User: The target is an oxidoreductase-like protein from Lasiosphaeriaceae: MGLLGFFGQSEADKRATEIRTGTVAPKRAERQRCWEARDGFFACLDAHEIIDPVKDEKAAGRACAKENVKFEQDCAREWVTYFKKWRVQDIRKRARLEALQAQGATKMDVNSDFAARR
The starting nanobody, numbered sequentially along its chain, is: QVQLVESGGGLVQPRGSLRLSCAASGFTSSISLVSWYRQAPGKEREMVSTIFIDFDETNYSDSVKGRFTISRDNAKNTVYLHMNSLKPEDTAVYYCNADYGPDSPWGQGTQVTVSS

Here is the predicted structure of the unmutated complex.
Amino acid sequence: MGLLGFFGQSEADKRATEIRTGTVAPKRAERQRCWEARDGFFACLDAHEIIDPVKDEKAAGRACAKENVKFEQDCAREWVTYFKKWRVQDIRKRARLEALQAQGATKMDVNSDFAARR
Amino acid sequence: QVQLVESGGGLVQPRGSLRLSCAASGFTSSISLVSWYRQAPGKEREMVSTIFIDFDETNYSDSVKGRFTISRDNAKNTVYLHMNSLKPEDTAVYYCNADYGPDSPWGQGTQVTVSS
Repeated sequence: MGLLGFFGQSEADKRATEIRTGTVAPKRAERQRCWEARDGFFACLDAHEIIDPVKDEKAAGRACAKENVKFEQDCAREWVTYFKKWRVQDIRKRARLEALQAQGATKMDVNSDFAARR
Repeated sequence: QVQLVESGGGLVQPRGSLRLSCAASGFTSSISLVSWYRQAPGKEREMVSTIFIDFDETNYSDSVKGRFTISRDNAKNTVYLHMNSLKPEDTAVYYCNADYGPDSPWGQGTQVTVSS
């Protein structure tokens, strides 16, 4: 209880709020924490075979609550919303591309990387 | 690696208009959002506007809402910031960023100066 108050200083909370609300652009280190938190949440969802954490909120909450809390804390609020939507579209797009590649009998070199793309 | 180049800045009078361009090159197959930021001297860089390409949704900071419009041209792989009713407080270097990773570098930006 007291250690949590010592650990969560009010200045850090103000900065986190400014980033979440878009009042200031995140600096490089803050962007890195956001991307890492997103990747950690999405990796947890992948491990539990959850595609859409909004549609399957209870399953995501049971399996990946800690990761989602960190993601929502470290990123701008609007970006959290759109990254969750983007995940669903990206998974469906990749599945469609893989199906098309199988139809063409030609292996395609796909130059995308989840960690590098947003 | 995606590279973004800002252009279209200049000197304009108050209540004037200007259109900024954000042109993407390199590996552009999966850009899903583009944001405009600005930085005035002595201030931190702040968000101006975002377009979420996959969802055709836009967002604006309160300071520019109603005056600025973000749009895109997929054929040219370009995002625009249409700035109307410009004020001296809009004077800044404007940057676009596709947020393709935490190490995405900021470009040189484009200077907008609003003076009478």

Advisor: All structures and binding outcomes here are predictions from a modelled interface, not measurements.

User: Would you expect Glu57Leu to help this binder engage the target?

Advisor: No, it should hinder engagement. The binder's Glu57, in CDR2, forms a salt bridge with target Lys85, which leucine cannot do. Losing that charge pair may be the cost, though the mutant cannot be placed reliably on the target. The starting design remains the incumbent.

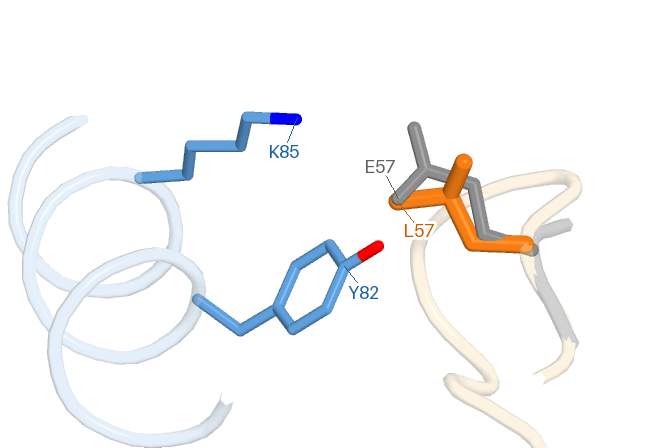
Glu57Leu laid onto the earlier pose, with the old side chain gray, the new one orange and target Tyr82 and Lys85 blue. Only one of the repeated predictions is pictured each time, with dashes for its possible hydrogen bonds; only those that persist from model to model count as bonds in the text.

User: How would you characterise the impact of Leu33Phe on the bound state?

Advisor: The bound state is predicted to be greatly stabilised. In CDR1, Leu33 only grazes target Trp79, whereas phenylalanine packs against Trp79, Tyr82 and Phe83. A broad, flat ring probably fits this aromatic patch better. The binder also gains hydrogen bonds from Asp54 to target Tyr82 and between the backbones of its Met47 and target Thr23. This mutant becomes the incumbent.

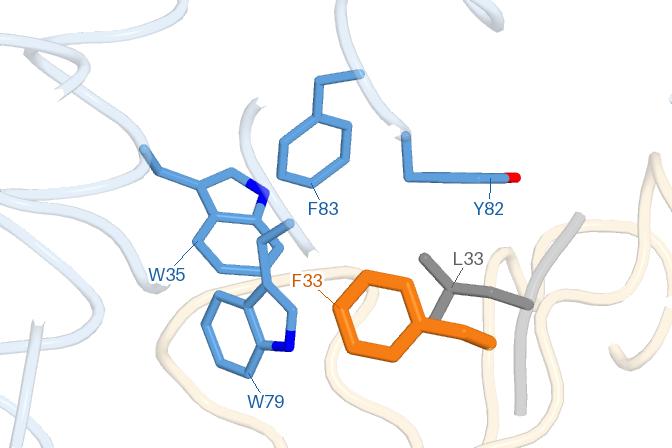
Leu33Phe beside target Trp35, Trp79, Tyr82 and Phe83.

User: Could you tell me whether Asp54Glu with Tyr100Phe improves affinity?

Advisor: No, predicted affinity is steady. In CDR2, Asp54's hydrogen bond to target Tyr82 gives way to the longer glutamate resting against target Gln89. Position 100, in CDR3, makes no lasting contact with either ring, and binder Glu44 comes near the like-charged target Glu18. Neither substitution is kept.

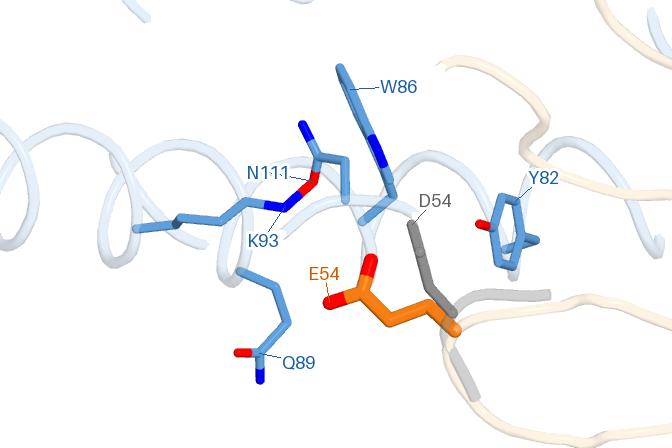
Asp54Glu with target Tyr82, Trp86, Gln89 and Lys93.

User: How does Ser32Phe with Tyr100Lys look for binding?

Advisor: Promising: modelled binding improves. In CDR1, Ser32 contacts only target Tyr82, while Phe32 lies against Trp35, Tyr82, Phe83 and Trp86 and makes a backbone hydrogen bond to Tyr82. Binder Lys100 brushes target Trp35, where tyrosine had no stable contact, and binder Asp99 gains a salt bridge with target Arg31. Wider aromatic packing may contribute, but neither substitution can be credited alone. Both are carried forward.

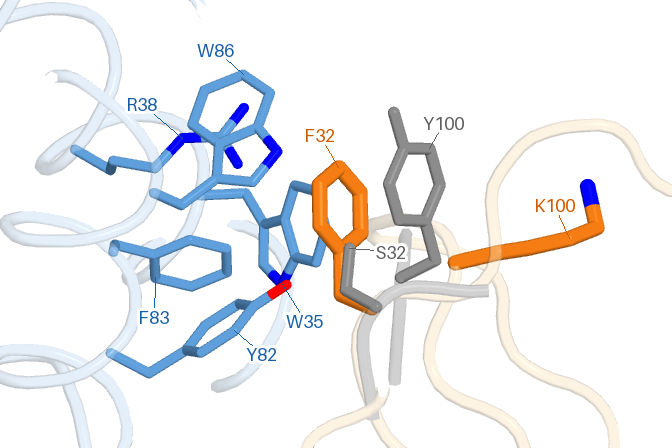
Ser32Phe and Tyr100Lys with target Trp35, Arg38, Tyr82, Phe83 and Trp86.

User: With Phe33Trp, does the binder become less sticky toward the target?

Advisor: No, it is predicted to be about equally sticky. Tryptophan meets the same target residues, Trp79, Tyr82 and Phe83, so the patch seems to accept a larger ring. Hydrogen bonds from the binder's Phe32 backbone to target Tyr82 and from its Asp54 to target Trp86 are lost. The incumbent keeps Phe33.

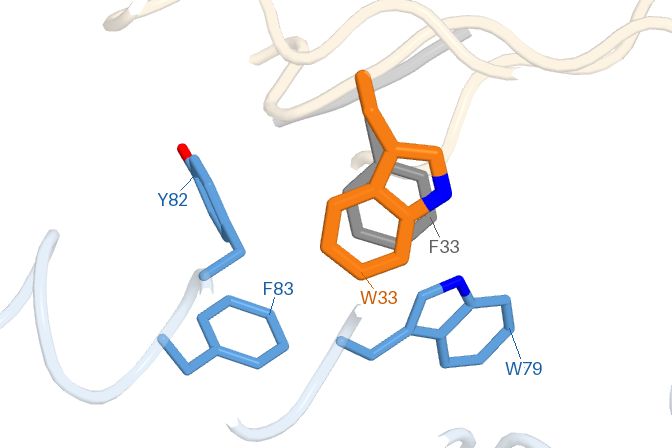
Phe33Trp beside target Trp79, Tyr82 and Phe83.

User: After Phe33Tyr and Phe52Val, how well does this binder bind?

Advisor: It is expected to bind far less well. In the incumbent, Phe33 sits against target Trp79, Tyr82 and Phe83, and CDR2's Phe52 against target Glu78, Trp79 and Tyr82. The mutant has no dependable pose. Burying a hydroxyl, removing a ring or both could be responsible, and neither substitution is kept.

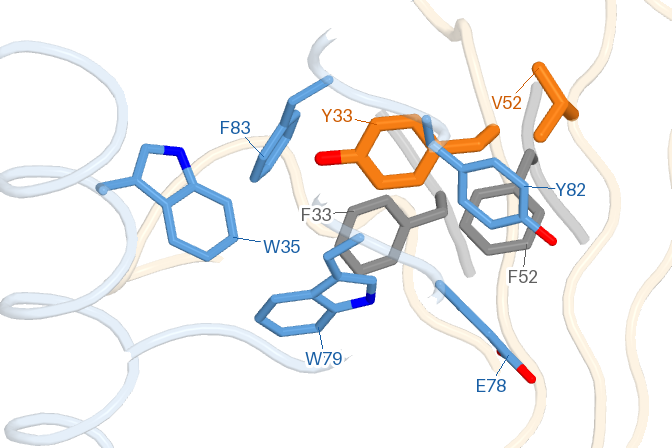
Phe33Tyr and Phe52Val with target Glu78, Trp79, Tyr82 and Phe83.

User: Would you expect Gly26Pro to help engagement?

Advisor: No, engagement seems unaffected in the model. Neither residue at this CDR1 position holds a contact with the target. The binder's Gly101 backbone and Ser104 gain hydrogen bonds to target Arg31 without evident benefit, and the incumbent stands.

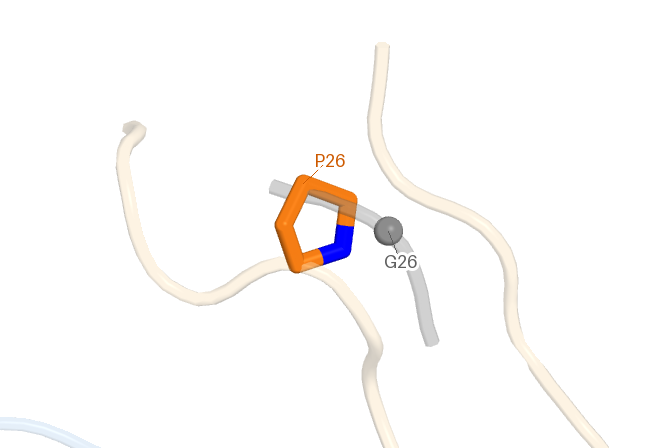
Gly26Pro, with no target residue near enough to draw.

User: What is the impact of Phe27Ile on the bound state?

Advisor: The modelled bound state is essentially unaltered. Phe27, in CDR1, leans on Ala115 near the target's C-terminus, and isoleucine gives up that contact, which suggests it is worth little. The incumbent stays.

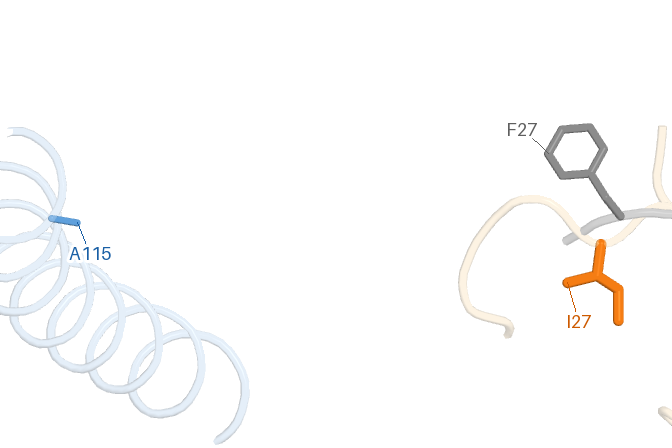
Phe27Ile near target Ala115.

User: Can you say whether Thr28Ile improves affinity?

Advisor: No, computed affinity holds level. Thr28, in CDR1, only skims target Asp113, Phe114 and Ala115, and isoleucine finds no consistent partner. New hydrogen bonds from binder Gly101, Pro102 and Ser104 to target Arg31 bring no net gain, so the substitution is left behind.

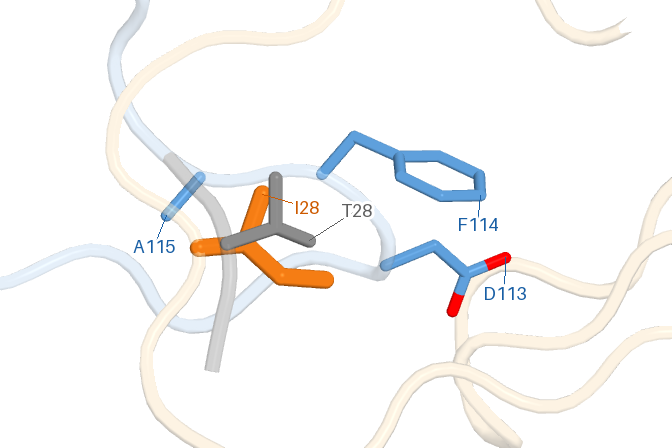
Thr28Ile near target Asp113, Phe114 and Ala115.

User: How does Phe52Met look for binding?

Advisor: Poor; predicted binding deteriorates sharply. Phe52 covers target Glu78, Trp79 and Tyr82, while methionine reaches Tyr82 and Lys85 in a shifted pose. Binder Phe32 loses its hold on target Tyr82 and Phe83, and new contacts from binder Thr50 to target Tyr82 and binder Gly101 to target Arg31 do not compensate. The rigid ring probably seats the binder in a way a flexible chain cannot. Phe52 stays.

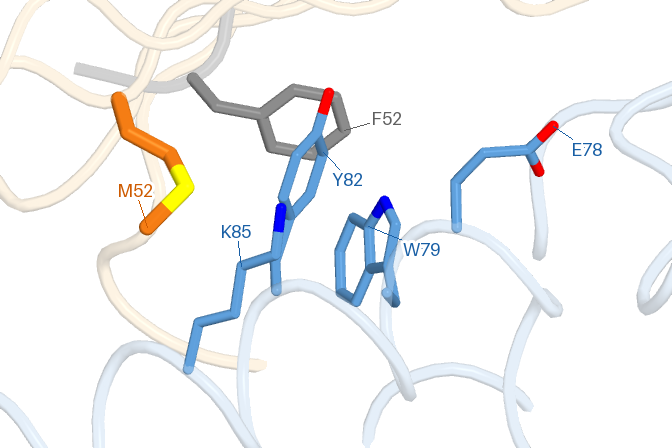
Phe52Met with target Glu78, Trp79, Tyr82 and Lys85.

User: Does Phe32Val make the binder less sticky?

Advisor: Yes, it is predicted to be less sticky. Valine keeps the backbone hydrogen bond to target Tyr82 and the packing with Tyr82, Phe83 and Trp86, but misses Trp35. Binder Asp54 swaps its hydrogen bond to target Tyr82 for a backbone one and gains a salt bridge with target Lys93. Which change matters is unclear, and the incumbent holds.

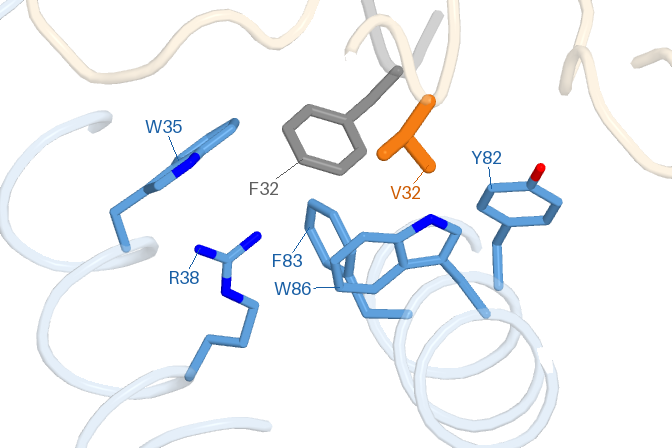
Phe32Val with target Trp35, Tyr82, Phe83 and Trp86.

User: After Asp99Leu and Pro102Arg, how well does it bind?

Advisor: Far less well than before, by prediction. In the incumbent's CDR3, Asp99 pairs with target Arg31 and contacts Trp79, while Pro102 rests on target Gln32 and Trp35. No trustworthy pose emerges for the mutant. An arginine might be repelled by this arginine-rich target helix, but the substitutions' effects cannot be separated. Both are dropped.

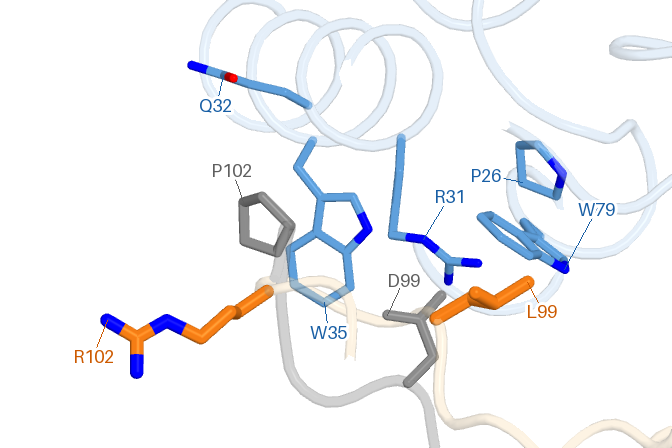
Asp99Leu and Pro102Arg laid onto the earlier pose, with target Arg31, Gln32, Trp35 and Trp79.

User: Should Phe27Arg help the binder engage?

Advisor: No, predicted engagement is much the same. Phe27's contact with target Ala115 disappears and arginine makes no lasting replacement, again suggesting a peripheral position. The incumbent is unchanged.

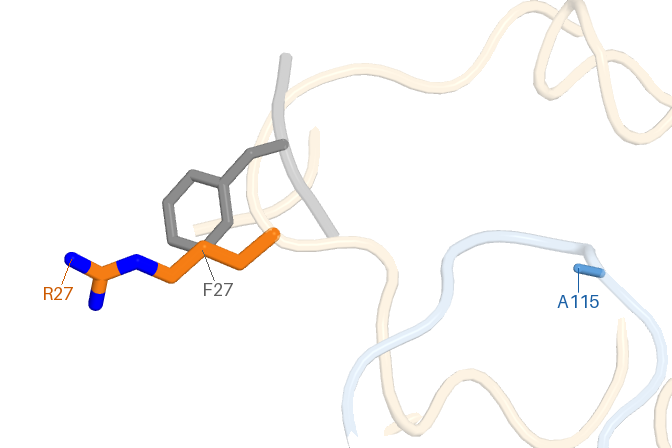
Phe27Arg near target Ala115.

User: How would you characterise the effect of Phe33Leu on the bound state?

Advisor: It is strongly destabilised in the model. Leucine still meets target Trp79 and Tyr82 but loses Phe83, and the pose shifts. Binder Met47 parts from target Thr23, and binder Phe52 from target Glu78. New contacts, including a salt bridge from binder Asp54 to target Lys93, do not make up for it. This reversal supports the value of a ring at position 33, and Phe33 stays.

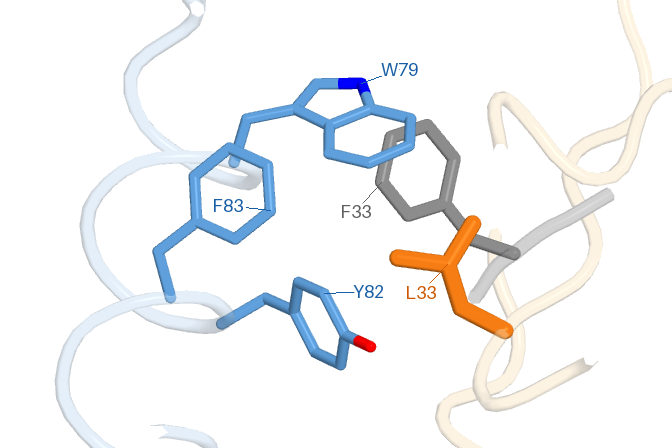
Phe33Leu beside target Trp79, Tyr82 and Phe83.

User: Could you tell me whether Asp99Phe improves affinity?

Advisor: Yes, predicted affinity improves. Aspartate's salt bridge with target Arg31 is replaced by packing against that arginine, and contact with target Trp79 persists. Binder Asn97 loses its hydrogen bond to Arg31, while the binder's Pro102 and Ser104 gain backbone ones. Arginine's flat charged group and aliphatic stem can both pair well with a ring, which may outweigh the lost charge pair. This mutant becomes the incumbent.

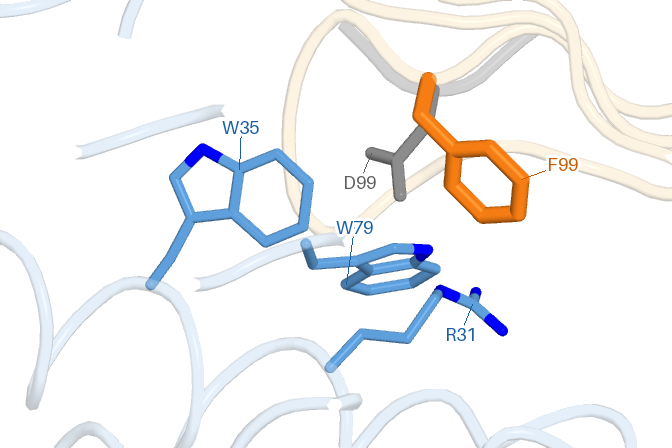
Asp99Phe with target Arg31, Trp35 and Trp79.

User: How does Asp103Gly look for binding?

Advisor: Unremarkable, with computed binding unchanged. Asp103, in CDR3, forms a salt bridge with target Arg28, whereas glycine merely brushes Arg28 and Arg31. Binder Phe99 gains contact with target Phe83, so the bridge may be either compensated for or of little value. The incumbent keeps Asp103.

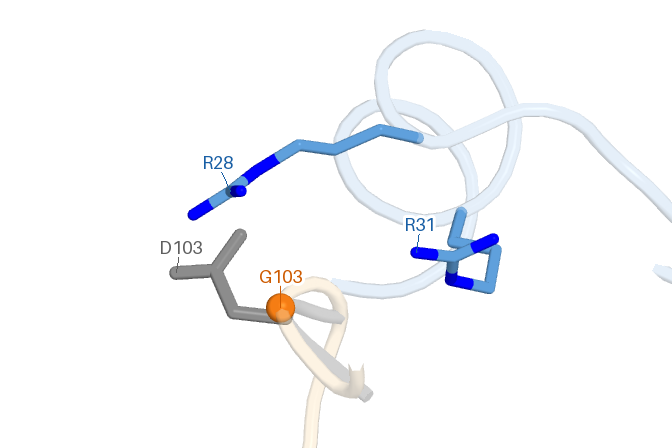
Asp103Gly near target Arg28 and Arg31.

User: With Ser30Arg and Gly101Leu, does the binder become less sticky?

Advisor: Yes, it is predicted to be far less sticky. In CDR1, position 30 trades a faint contact with target Arg117 for one with Tyr82. In CDR3, position 101 loses its light touch on target Trp35, and the binder adopts a different pose. Such small contacts do not explain the drop, though added bulk or charge, or the loss of glycine's flexibility, might. Neither substitution is kept.

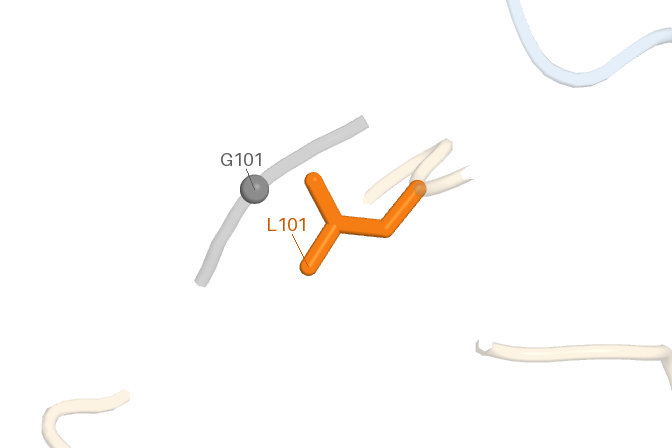
Gly101Leu, with the old binder laid onto the new pose and no target residue near enough to draw.

User: After Phe32Gly, how well does this binder bind?

Advisor: Probably about as well as before, according to the model. Phe32 packs against target Trp35, Tyr82, Phe83 and Trp86, while glycine hardly reaches Tyr82 and loses the backbone hydrogen bond to it. Binder Phe33 and Arg45 lose packing with target Phe83 and Ala25 respectively, and binder Asn59 gains a hydrogen bond to target Glu78. The contacts do not explain why glycine is tolerated when valine is not. The incumbent stays.

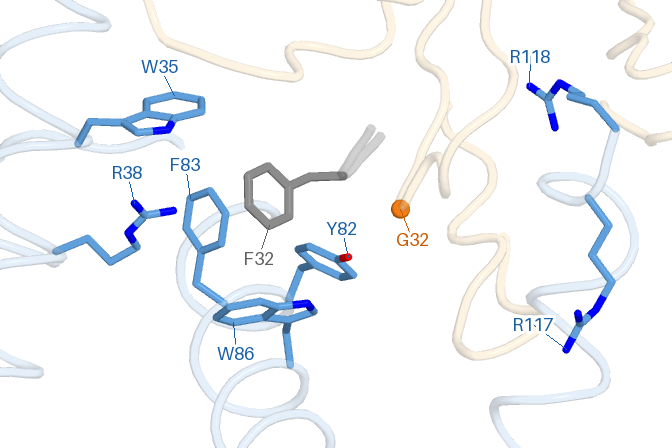
Phe32Gly with target Trp35, Tyr82, Phe83 and Trp86.

User: Which design comes out best overall?

Advisor: The one carrying Ser32Phe, Leu33Phe, Asp99Phe and Tyr100Lys, which has a confidently modelled interface and is predicted to bind far better than the start: QVQLVESGGGLVQPRGSLRLSCAASGFTSSIFFVSWYRQAPGKEREMVSTIFIDFDETNYSDSVKGRFTISRDNAKNTVYLHMNSLKPEDTAVYYCNAFKGPDSPWGQGTQVTVSS

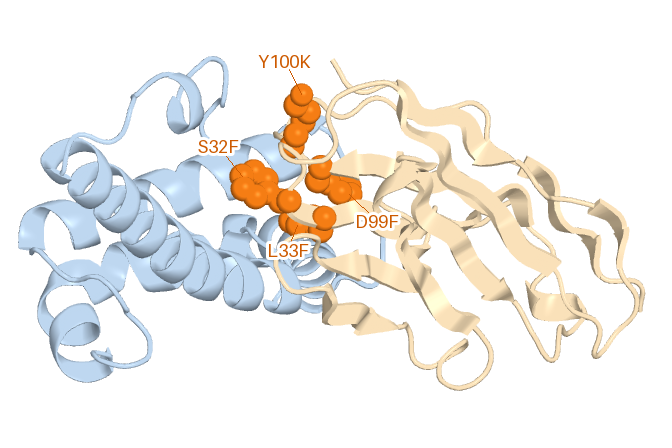
The final complex, with the target pale blue, the binder pale orange and side chains that differ from the start as orange spheres.

User: What does this target want from a binder?

Advisor: The predictions favor aromatic rings against the target's helical patch of Trp79, Tyr82 and Phe83 and the nearby Arg31. On the binder, that means phenylalanine or tryptophan at 33 and phenylalanine at 52 and 99. Phe32 extends the packing, although glycine does about as well there.

Around this core, the modelled binder lays Phe55 against target Tyr82, Lys85, Trp86 and Gln89, and Pro102 against target Arg31, Gln32 and Trp35. Its framework Arg45 and Met47 bond backbone to backbone with the target loop at Ala25 and Thr23. None of these binder positions is tested alone.

Salt bridges vary in predicted value: binder Glu57 seems worth keeping opposite target Lys85, while binder Asp103 is dispensable and Asp99 is better replaced by a ring. The substitutions at binder positions 26 to 28 make little difference.

The predictions disfavor leucine at 33 or 57, methionine at 52 and valine at 32. They also disfavor Phe33Tyr with Phe52Val, Asp99Leu with Pro102Arg, and Ser30Arg with Gly101Leu, each judged only as a pair.